Interviewer: Let's start with the two sequences. The target is a DUF4352 domain-containing protein from Paludibaculum, possibly one domain of a longer chain: MKWWLLAFITLASLFLCAAQDQRKQKGALLNVVECKAVRHEDSILLDAKLRNDGEDTIKNVVLTIYFVGPGKKVVATRKTDIDATDIEPGGEAEISLETPFPARTIALRFETRTRMERWIDLKNDGPFPIE
The starting design is a 71-residue minibinder: GYEILGLSDRELVLVKRDGDRSRYIAIHPDADDPDEFNVFESDGDDDNDLATSLGVYDRAKLAALLAELAQ

Predicted structure:
Amino acid sequence: MKWWLLAFITLASLFLCAAQDQRKQKGALLNVVECKAVRHEDSILLDAKLRNDGEDTIKNVVLTIYFVGPGKKVVATRKTDIDATDIEPGGEAEISLETPFPARTIALRFETRTRMERWIDLKNDGPFPIE
Amino acid sequence: GYEILGLSDRELVLVKRDGDRSRYIAIHPDADDPDEFNVFESDGDDDNDLATSLGVYDRAKLAALLAELAQ
Repeated sequence: MKWWLLAFITLASLFLCAAQDQRKQKGALLNVVECKAVRHEDSILLDAKLRNDGEDTIKNVVLTIYFVGPGKKVVATRKTDIDATDIEPGGEAEISLETPFPARTIALRFETRTRMERWIDLKNDGPFPIE
Repeated sequence: GYEILGLSDRELVLVKRDGDRSRYIAIHPDADDPDEFNVFESDGDDDNDLATSLGVYDRAKLAALLAELAQ
């Protein structure tokens, strides 16, 4: 067995064992204060607003979008950068995104992290029905 | 075979490059069940592109998938 195959298996096995050990962004809390997801033909038009309800400025936020189907089954996922602008405590950031409509999607759920892979706690993360 | 592109506490991303095209497998722990994983695939050029579910895998099934993809 070649050593890169061994390295692949070792790292993948560590992920399976440690996947729930999440690094958290200290002092960070985001809140989905507005969310409007509307189906337009084969697309979803998403407009949302996040408020920094935490104590520290947050930057380089990545939003993960989970497309939720019947029975709370996740049918697809994608990511979007929110912006490069800092979000001060009490500040807001807007998301405007057009994305393909995955079959059987009925709602959206969100997750936030920094680009450095640190989890950001998110209030009111869904599910948000698609109108 | 697939190579590891990214590894964090919340995501394992695998890539297989085939000429000018790339195929991605993303593995996310389930939000509600710590013993289950959502597995997604994508073959776009943008790492933010939509990735479609291949279903929910338990640890044993996921280990078998990873072993297959490593070859």
Where on the target does it sit?

Designer: It covers two neighbouring surfaces. One is the target's first helix, a greasy stretch including Phe8, Leu11, Ala12, Phe15, Leu16 and Ala19. The binder's Ile4, Leu7, Leu12, Leu14, Ile27 and Phe37 lie against it, joined by Leu62, Leu66 and Ala70 from the binder's own helix. The other is a set of strands and loops rich in charge, with the target's Lys79, Arg109, Glu111, Arg113 and Glu117. There the binder's Glu11 pairs with Lys79, and its Arg10 with Glu111. The binder's last strand, including Ala51 and Ser53, runs along the target's Val75 and Thr77. Structures and binding effects alike are a prediction model's reasonable guesses, not laboratory measurements.

Interviewer: Take the binder's second strand first. What happens with Glu11Ile?

Designer: It is a much poorer predicted binder, so the starting design remains the current lead. Glu11 forms a salt bridge with the target's Lys79. Ile11 has only slight contact with the target's Phe15 and Arg113. The likely reason is charge: isoleucine has none to offer a lysine. Some neighbouring contacts go too, including the one between the binder's Arg10 and the target's Glu111.

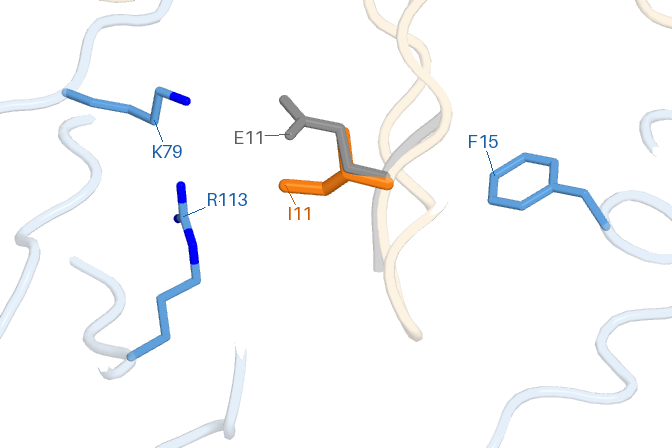
Glu11Ile on the binder, with the old side chain in gray, the new one in orange and the target's Phe15, Lys79 and Arg113 in blue. Here and below, any dashes link polar atoms that lie close in one sampled model; some don't hold up in repeat predictions, and the text doesn't count them.

Interviewer: The next design pairs Gly6Tyr, on the first strand, with Leu50Pro, in the loop before the last strand.

Designer: Predicted affinity is far lower, and the lead doesn't change. Gly6 has no steady contact with the target, while Leu50 rests on the target's Phe67, Ala76 and Pro102. With both replacements in place, the model no longer settles on a reliable binding arrangement, so there are no new contacts to interpret. Proline is a rigid residue and may suit this loop badly, but the pair can't show which replacement does the harm.

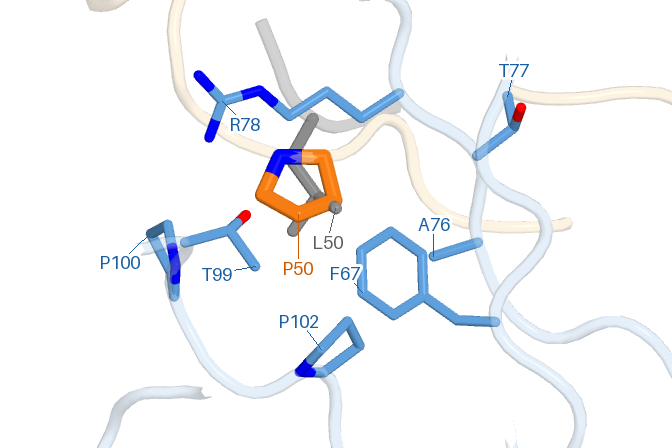
Leu50Pro on the binder, beside the target's Phe67, Ala76, Thr77, Arg78, Thr99, Pro100 and Pro102.

Interviewer: Same loop, different chemistry: Asp47Val + Leu50Ile.

Designer: This design is expected to enhance affinity, and it becomes the current lead, carrying Val47 and Ile50 forward. Ile50 keeps all three of Leu50's contacts, with the target's Phe67, Ala76 and Pro102. Position 47 has no steady contact either before or after. The binder's Arg10 even loses its contact with the target's Glu111. So the contacts don't explain the gain, and it belongs to the pair rather than to either replacement.

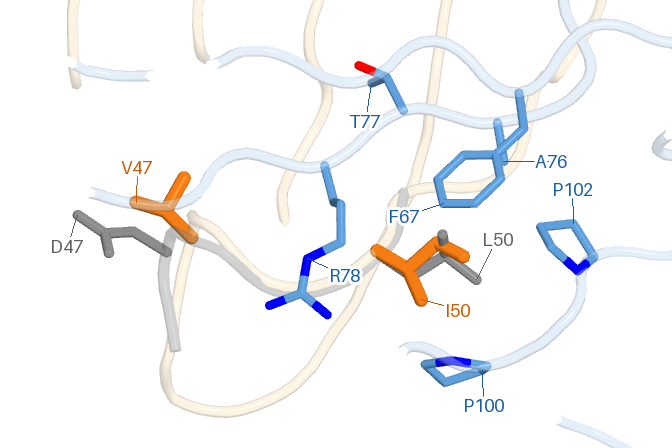
Asp47Val + Leu50Ile on the binder, near the target's Phe67, Ala76, Thr77, Arg78, Pro100 and Pro102.

Interviewer: What about Leu12His + Phe40Tyr, one facing the target's helix and the other its strands?

Designer: The pair is predicted to bind more weakly, and the lead stands. Leu12 touches the target's Ala12 and Phe15; His12 keeps only Phe15. Tyr40 holds the same neighbours as Phe40, namely the target's Val74, Ala76 and Thr77. The whole binder also shifts, and its Ile4 and Leu7 each lose a contact with the helix. A plausible reading is that the more polar histidine suits this greasy surface less well than leucine, though the tyrosine may share the blame.

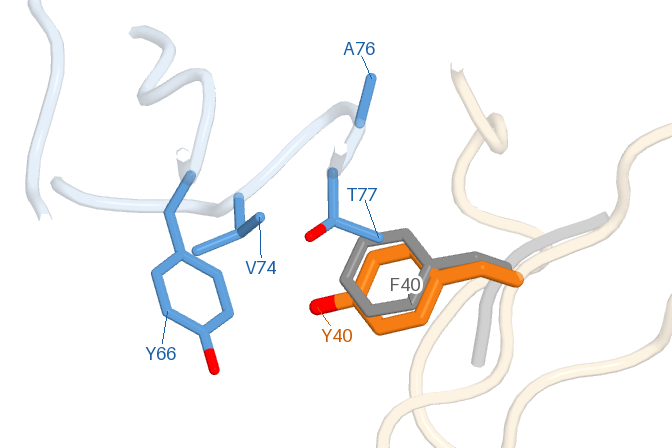
Phe40Tyr on the binder, with the target's Tyr66, Val74, Ala76 and Thr77.

Interviewer: Back to position 11, this time with an aromatic: Glu11Tyr + Asn48Gln.

Designer: That is a far poorer predicted binder, and it isn't carried forward. In the lead, both residues meet the target's Lys79: Glu11 through a salt bridge, Asn48 through a backbone-to-backbone hydrogen bond and side-chain packing. For the new pair the model offers no dependable placement. Tyrosine lacks glutamate's negative charge, which probably matters beside a lysine, but the contribution of Gln48 can't be separated out.

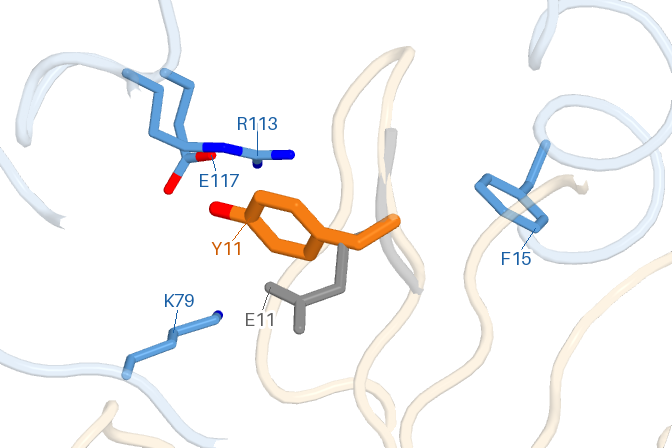
Glu11Tyr on the binder, laid onto the earlier design's pose, with the target's Phe15, Lys79, Arg113 and Glu117.

Interviewer: Moving to the binder's helix, how does Arg59Val do?

Designer: Predicted affinity drops sharply, leaving the lead as it was. The side chain of Arg59 hydrogen-bonds to the backbone of the target's Leu16, near the end of the target's helix. Val59 makes no steady contact there. Valine's side chain can't hydrogen-bond, which probably accounts for part of the loss. The pose moves as well, and contacts weaken at the binder's Ile4, Asp9 and Arg10.

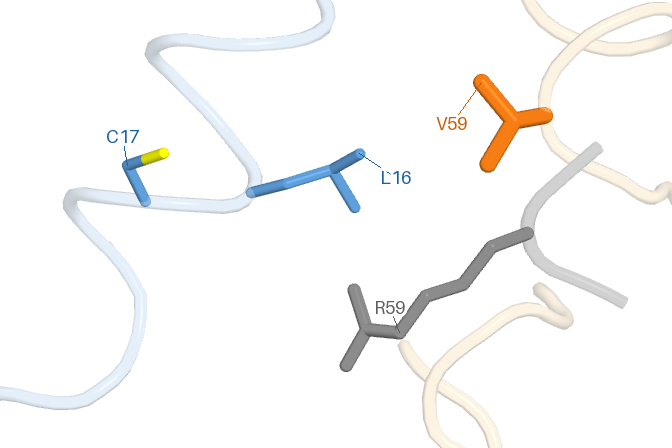
Arg59Val on the binder, with the target's Leu16 and Cys17.

Interviewer: Ser8Ala removes just one hydroxyl group. Does the model notice?

Designer: It does: the design is expected to reduce affinity, so Ser8 stays. In the lead, Ser8 hydrogen-bonds to the target's Glu117 and also touches it. Ala8 keeps the touch but not the hydrogen bond, the simplest explanation for the loss. The binder's Glu11 gains a salt bridge with the target's Arg113, yet that doesn't make up the difference.

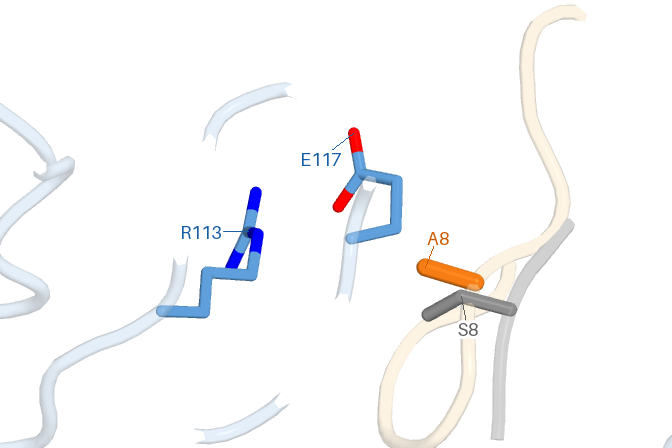
Ser8Ala on the binder, with the target's Arg113 and Glu117.

Interviewer: Now Ile50Leu, which restores the starting residue, together with Ser53Tyr on the last strand.

Designer: The combination is a much poorer predicted binder, and the lead keeps Ile50 and Ser53. Ile50 lies against the target's Phe67, Ala76 and Pro102. Ser53 hydrogen-bonds through its side chain to the backbone of Val74, and backbone to backbone with Val75. The model loses a trustworthy pose for the double variant. Since Leu50 is acceptable in the starting design, tyrosine's bulk at 53 is the likelier problem, but that is only an inference.

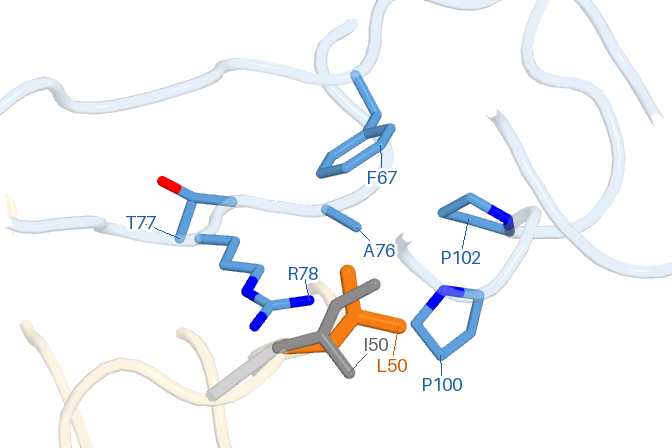
Ile50Leu on the binder, beside the target's Phe67, Ala76, Thr77, Arg78, Pro100 and Pro102.

Interviewer: Ala31Met is a single replacement in a loop. What does the longer side chain do?

Designer: It is predicted to bind more tightly, and Met31 joins the current lead. Ala31 hardly reaches the target's Arg109. Met31 covers the target's Tyr66, Arg109 and Glu111, and next to it the binder's Asp32 gains a salt bridge with Arg109. The longer, flexible side chain probably helps by filling space that alanine leaves open. One contact is lost, between the binder's Pro29 and the target's Ala19.

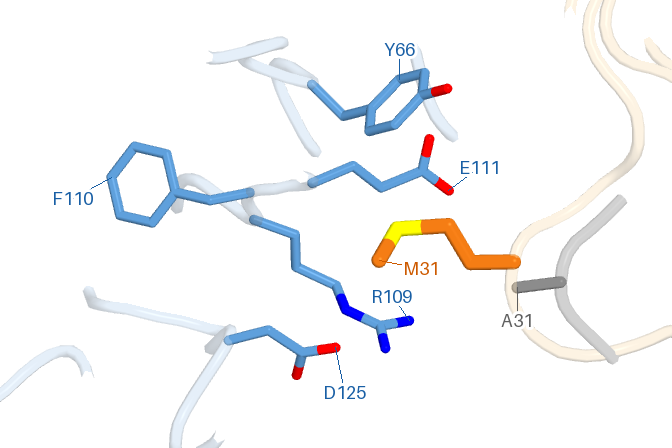
Ala31Met on the binder, with the target's Tyr66, Arg109, Phe110, Glu111 and Asp125.

Interviewer: Two aromatics next: Ser53Phe + Ala70Trp.

Designer: Predicted affinity is far lower, and neither replacement is kept. Ser53 has its hydrogen bonds to the target's Val74 and Val75, while Ala70, late in the binder's helix, touches the target's Phe8. With both large rings present, no convincing complex emerges. Phenylalanine can't replace serine's side-chain hydrogen bond, which may be part of the trouble, but Trp70 is an equal suspect.

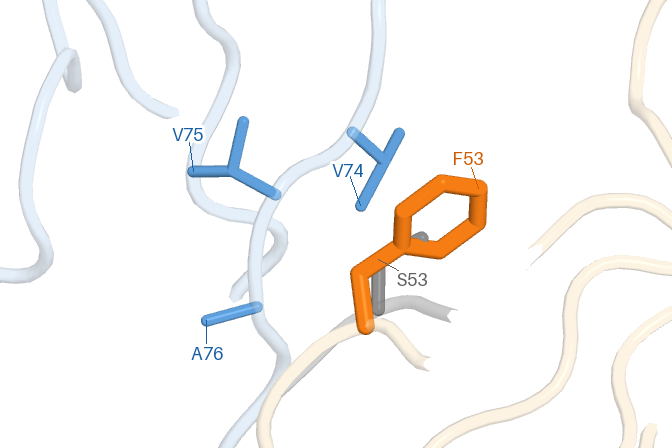
Ser53Phe on the binder, with the target's Val74, Val75 and Ala76.

Interviewer: And two polar residues facing the greasy helix, Leu7Ser + Ala70Glu?

Designer: There is essentially no change in predicted affinity, so the lead isn't replaced. Leu7 packs against the target's Leu11 and Phe15, whereas Ser7 only grazes Phe15. Glu70 keeps Ala70's contact with Phe8 and adds the target's Leu5. A loss at one site may be offset by a gain at the other, but the contacts can't settle that.

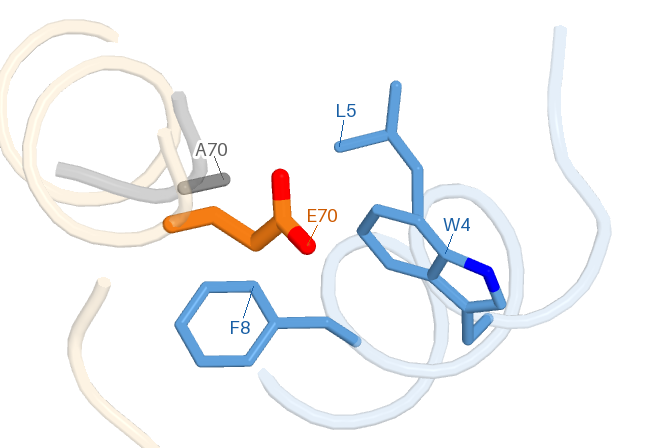
Ala70Glu on the binder, with the target's Trp4, Leu5 and Phe8.

Interviewer: Over to the strands, with Phe40Trp + Ala51Glu.

Designer: This pair is expected to reduce affinity severely, and the lead holds. Phe40 now packs against the target's Tyr66, Val74, Ala76 and Thr77, and Ala51 shares a backbone-to-backbone hydrogen bond with Thr77. The model finds no firm pose for the variant. Both new side chains are much larger than the ones they replace, so crowding is a fair guess, without saying which one causes it.

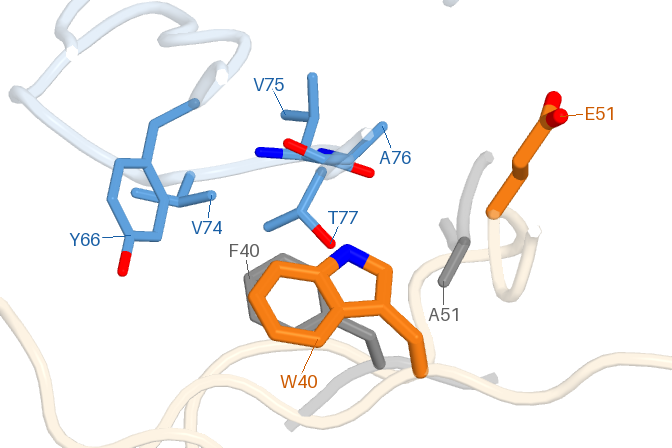
Phe40Trp + Ala51Glu on the binder, with the target's Tyr66, Val74, Val75, Ala76 and Thr77.

Interviewer: What if two residues facing the helix are trimmed, as in Leu14Val + Ile27Thr?

Designer: Predicted affinity stays about level, and the lead carries on unchanged. Val14 still touches the target's Phe8, as Leu14 does, and Thr27 still touches Phe15, as Ile27 does. Keeping those contacts fits the flat result. The binder's Glu11 does end up near the target's Glu117, a pairing of like charges, with no clear cost overall.

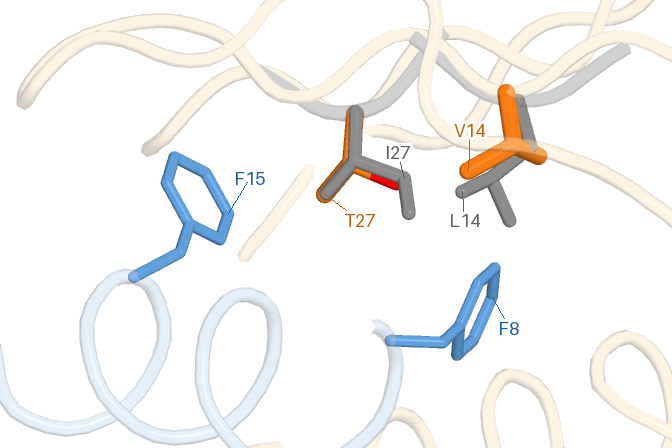
Leu14Val + Ile27Thr on the binder, with the target's Phe8 and Phe15.

Interviewer: Phe40Tyr returns here, now alongside Leu12Met.

Designer: It is a far poorer predicted binder than the lead, which stays in place. Met12 keeps both of Leu12's contacts, with the target's Ala12 and Phe15. Tyr40 keeps Val74, Ala76 and Thr77 but loses Tyr66, and a hydrogen bond from the backbone of the binder's Pro34 to the target's Gln20 disappears. Those changes look too small to explain so large a drop.

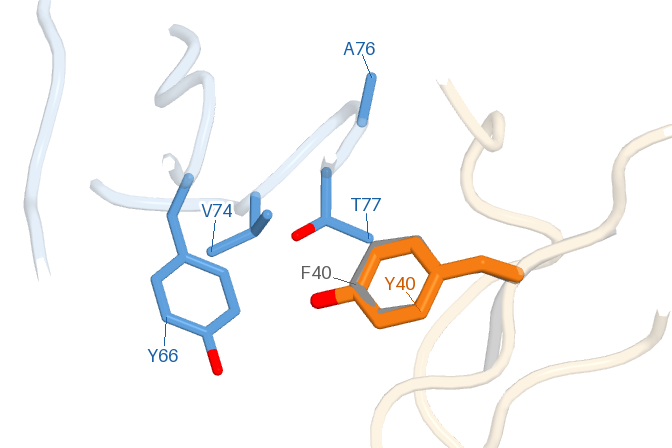
Phe40Tyr on the binder, in the company of Leu12Met, with the target's Tyr66, Val74, Ala76 and Thr77.

Interviewer: Next, Asp32Asn in the loop and Ala63Trp on the binder's helix.

Designer: Together they are predicted to bind more weakly, so Asp32 and Ala63 remain. Asn32 gives up the salt bridge with the target's Arg109, as expected for a side chain without charge. Trp63 gains plenty of contact, with the target's Ile9, Ala12, Ser13 and Leu16, where Ala63 has next to none. Yet the binder's Leu12 and Met31 each lose a contact. More buried surface at one position evidently doesn't guarantee a better prediction.

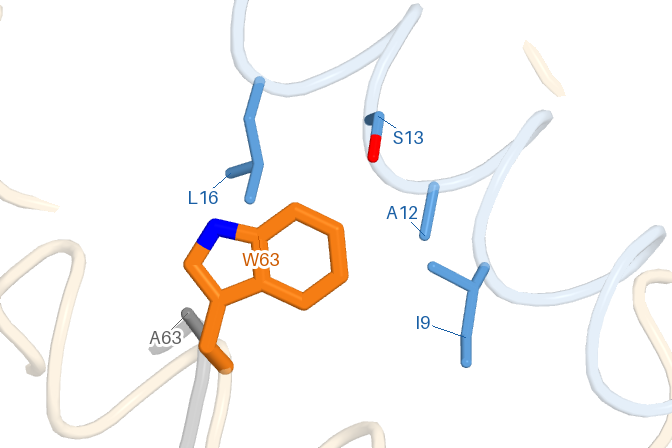
Ala63Trp on the binder, with the target's Ile9, Ala12, Ser13 and Leu16.

Interviewer: And Gly6Lys + Val47Asp, the second of which restores the starting residue?

Designer: Predicted affinity is higher, and both replacements enter the lead. Gly6 makes no steady contact, while Lys6 forms a salt bridge with the target's Glu117, despite sitting near the positive Lys79 and Arg113. Asp47 takes over the backbone-to-backbone hydrogen bond with Lys79 that Asn48 had, and Asn48 now hydrogen-bonds to the target's Arg78. Opposite charges probably favor Lys6, but the gain belongs to the pair.

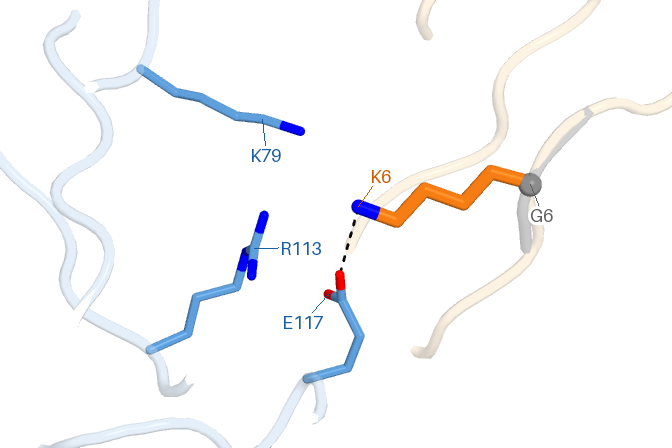
Gly6Lys on the binder, with the target's Lys79, Arg113 and Glu117.

Interviewer: So which design finishes as the overall best?

Designer: This last one. It differs from the start by Gly6Lys, Ala31Met and Leu50Ile, since position 47 is aspartate again, and its predicted affinity is far higher than the starting design's. Its sequence is: GYEILKLSDRELVLVKRDGDRSRYIAIHPDMDDPDEFNVFESDGDDDNDIATSLGVYDRAKLAALLAELAQ

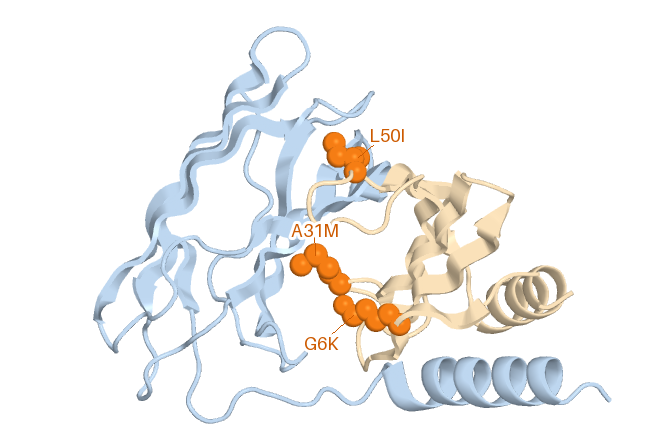
The whole final complex, with the target in pale blue, the binder in pale orange and the side chains that differ from the start as orange spheres.

Interviewer: What, then, does this target want from a binder?

Designer: The predictions favor a greasy face against the target's first helix, framed by well-placed charges. At position 11, keep the acid facing Lys79: isoleucine alone fails badly, and tyrosine fails in a pair. Keep Arg59 and Ser8 for their hydrogen bonds, as each single replacement there costs predicted affinity. Position 31 favors a long, nonpolar side chain such as methionine. Lysine at 6 looks useful opposite Glu117, and an acid at 32 opposite Arg109, though both were tested only in pairs.

Phenylalanine at 40 and small serine at 53 seem worth keeping, because every pair that alters either one does worse. Leucine at 12 looks similar, with the same doubt about its partners. Isoleucine at 50 sits in the best design, but its own share is unproven. Positions 14 and 27 tolerate slightly smaller side chains, at least together. What to avoid is losing charge beside Lys79, or putting large aromatics at 53, where both pairs tried fare much worse. Added contact alone is no safe guide, as the tryptophan at 63 suggests.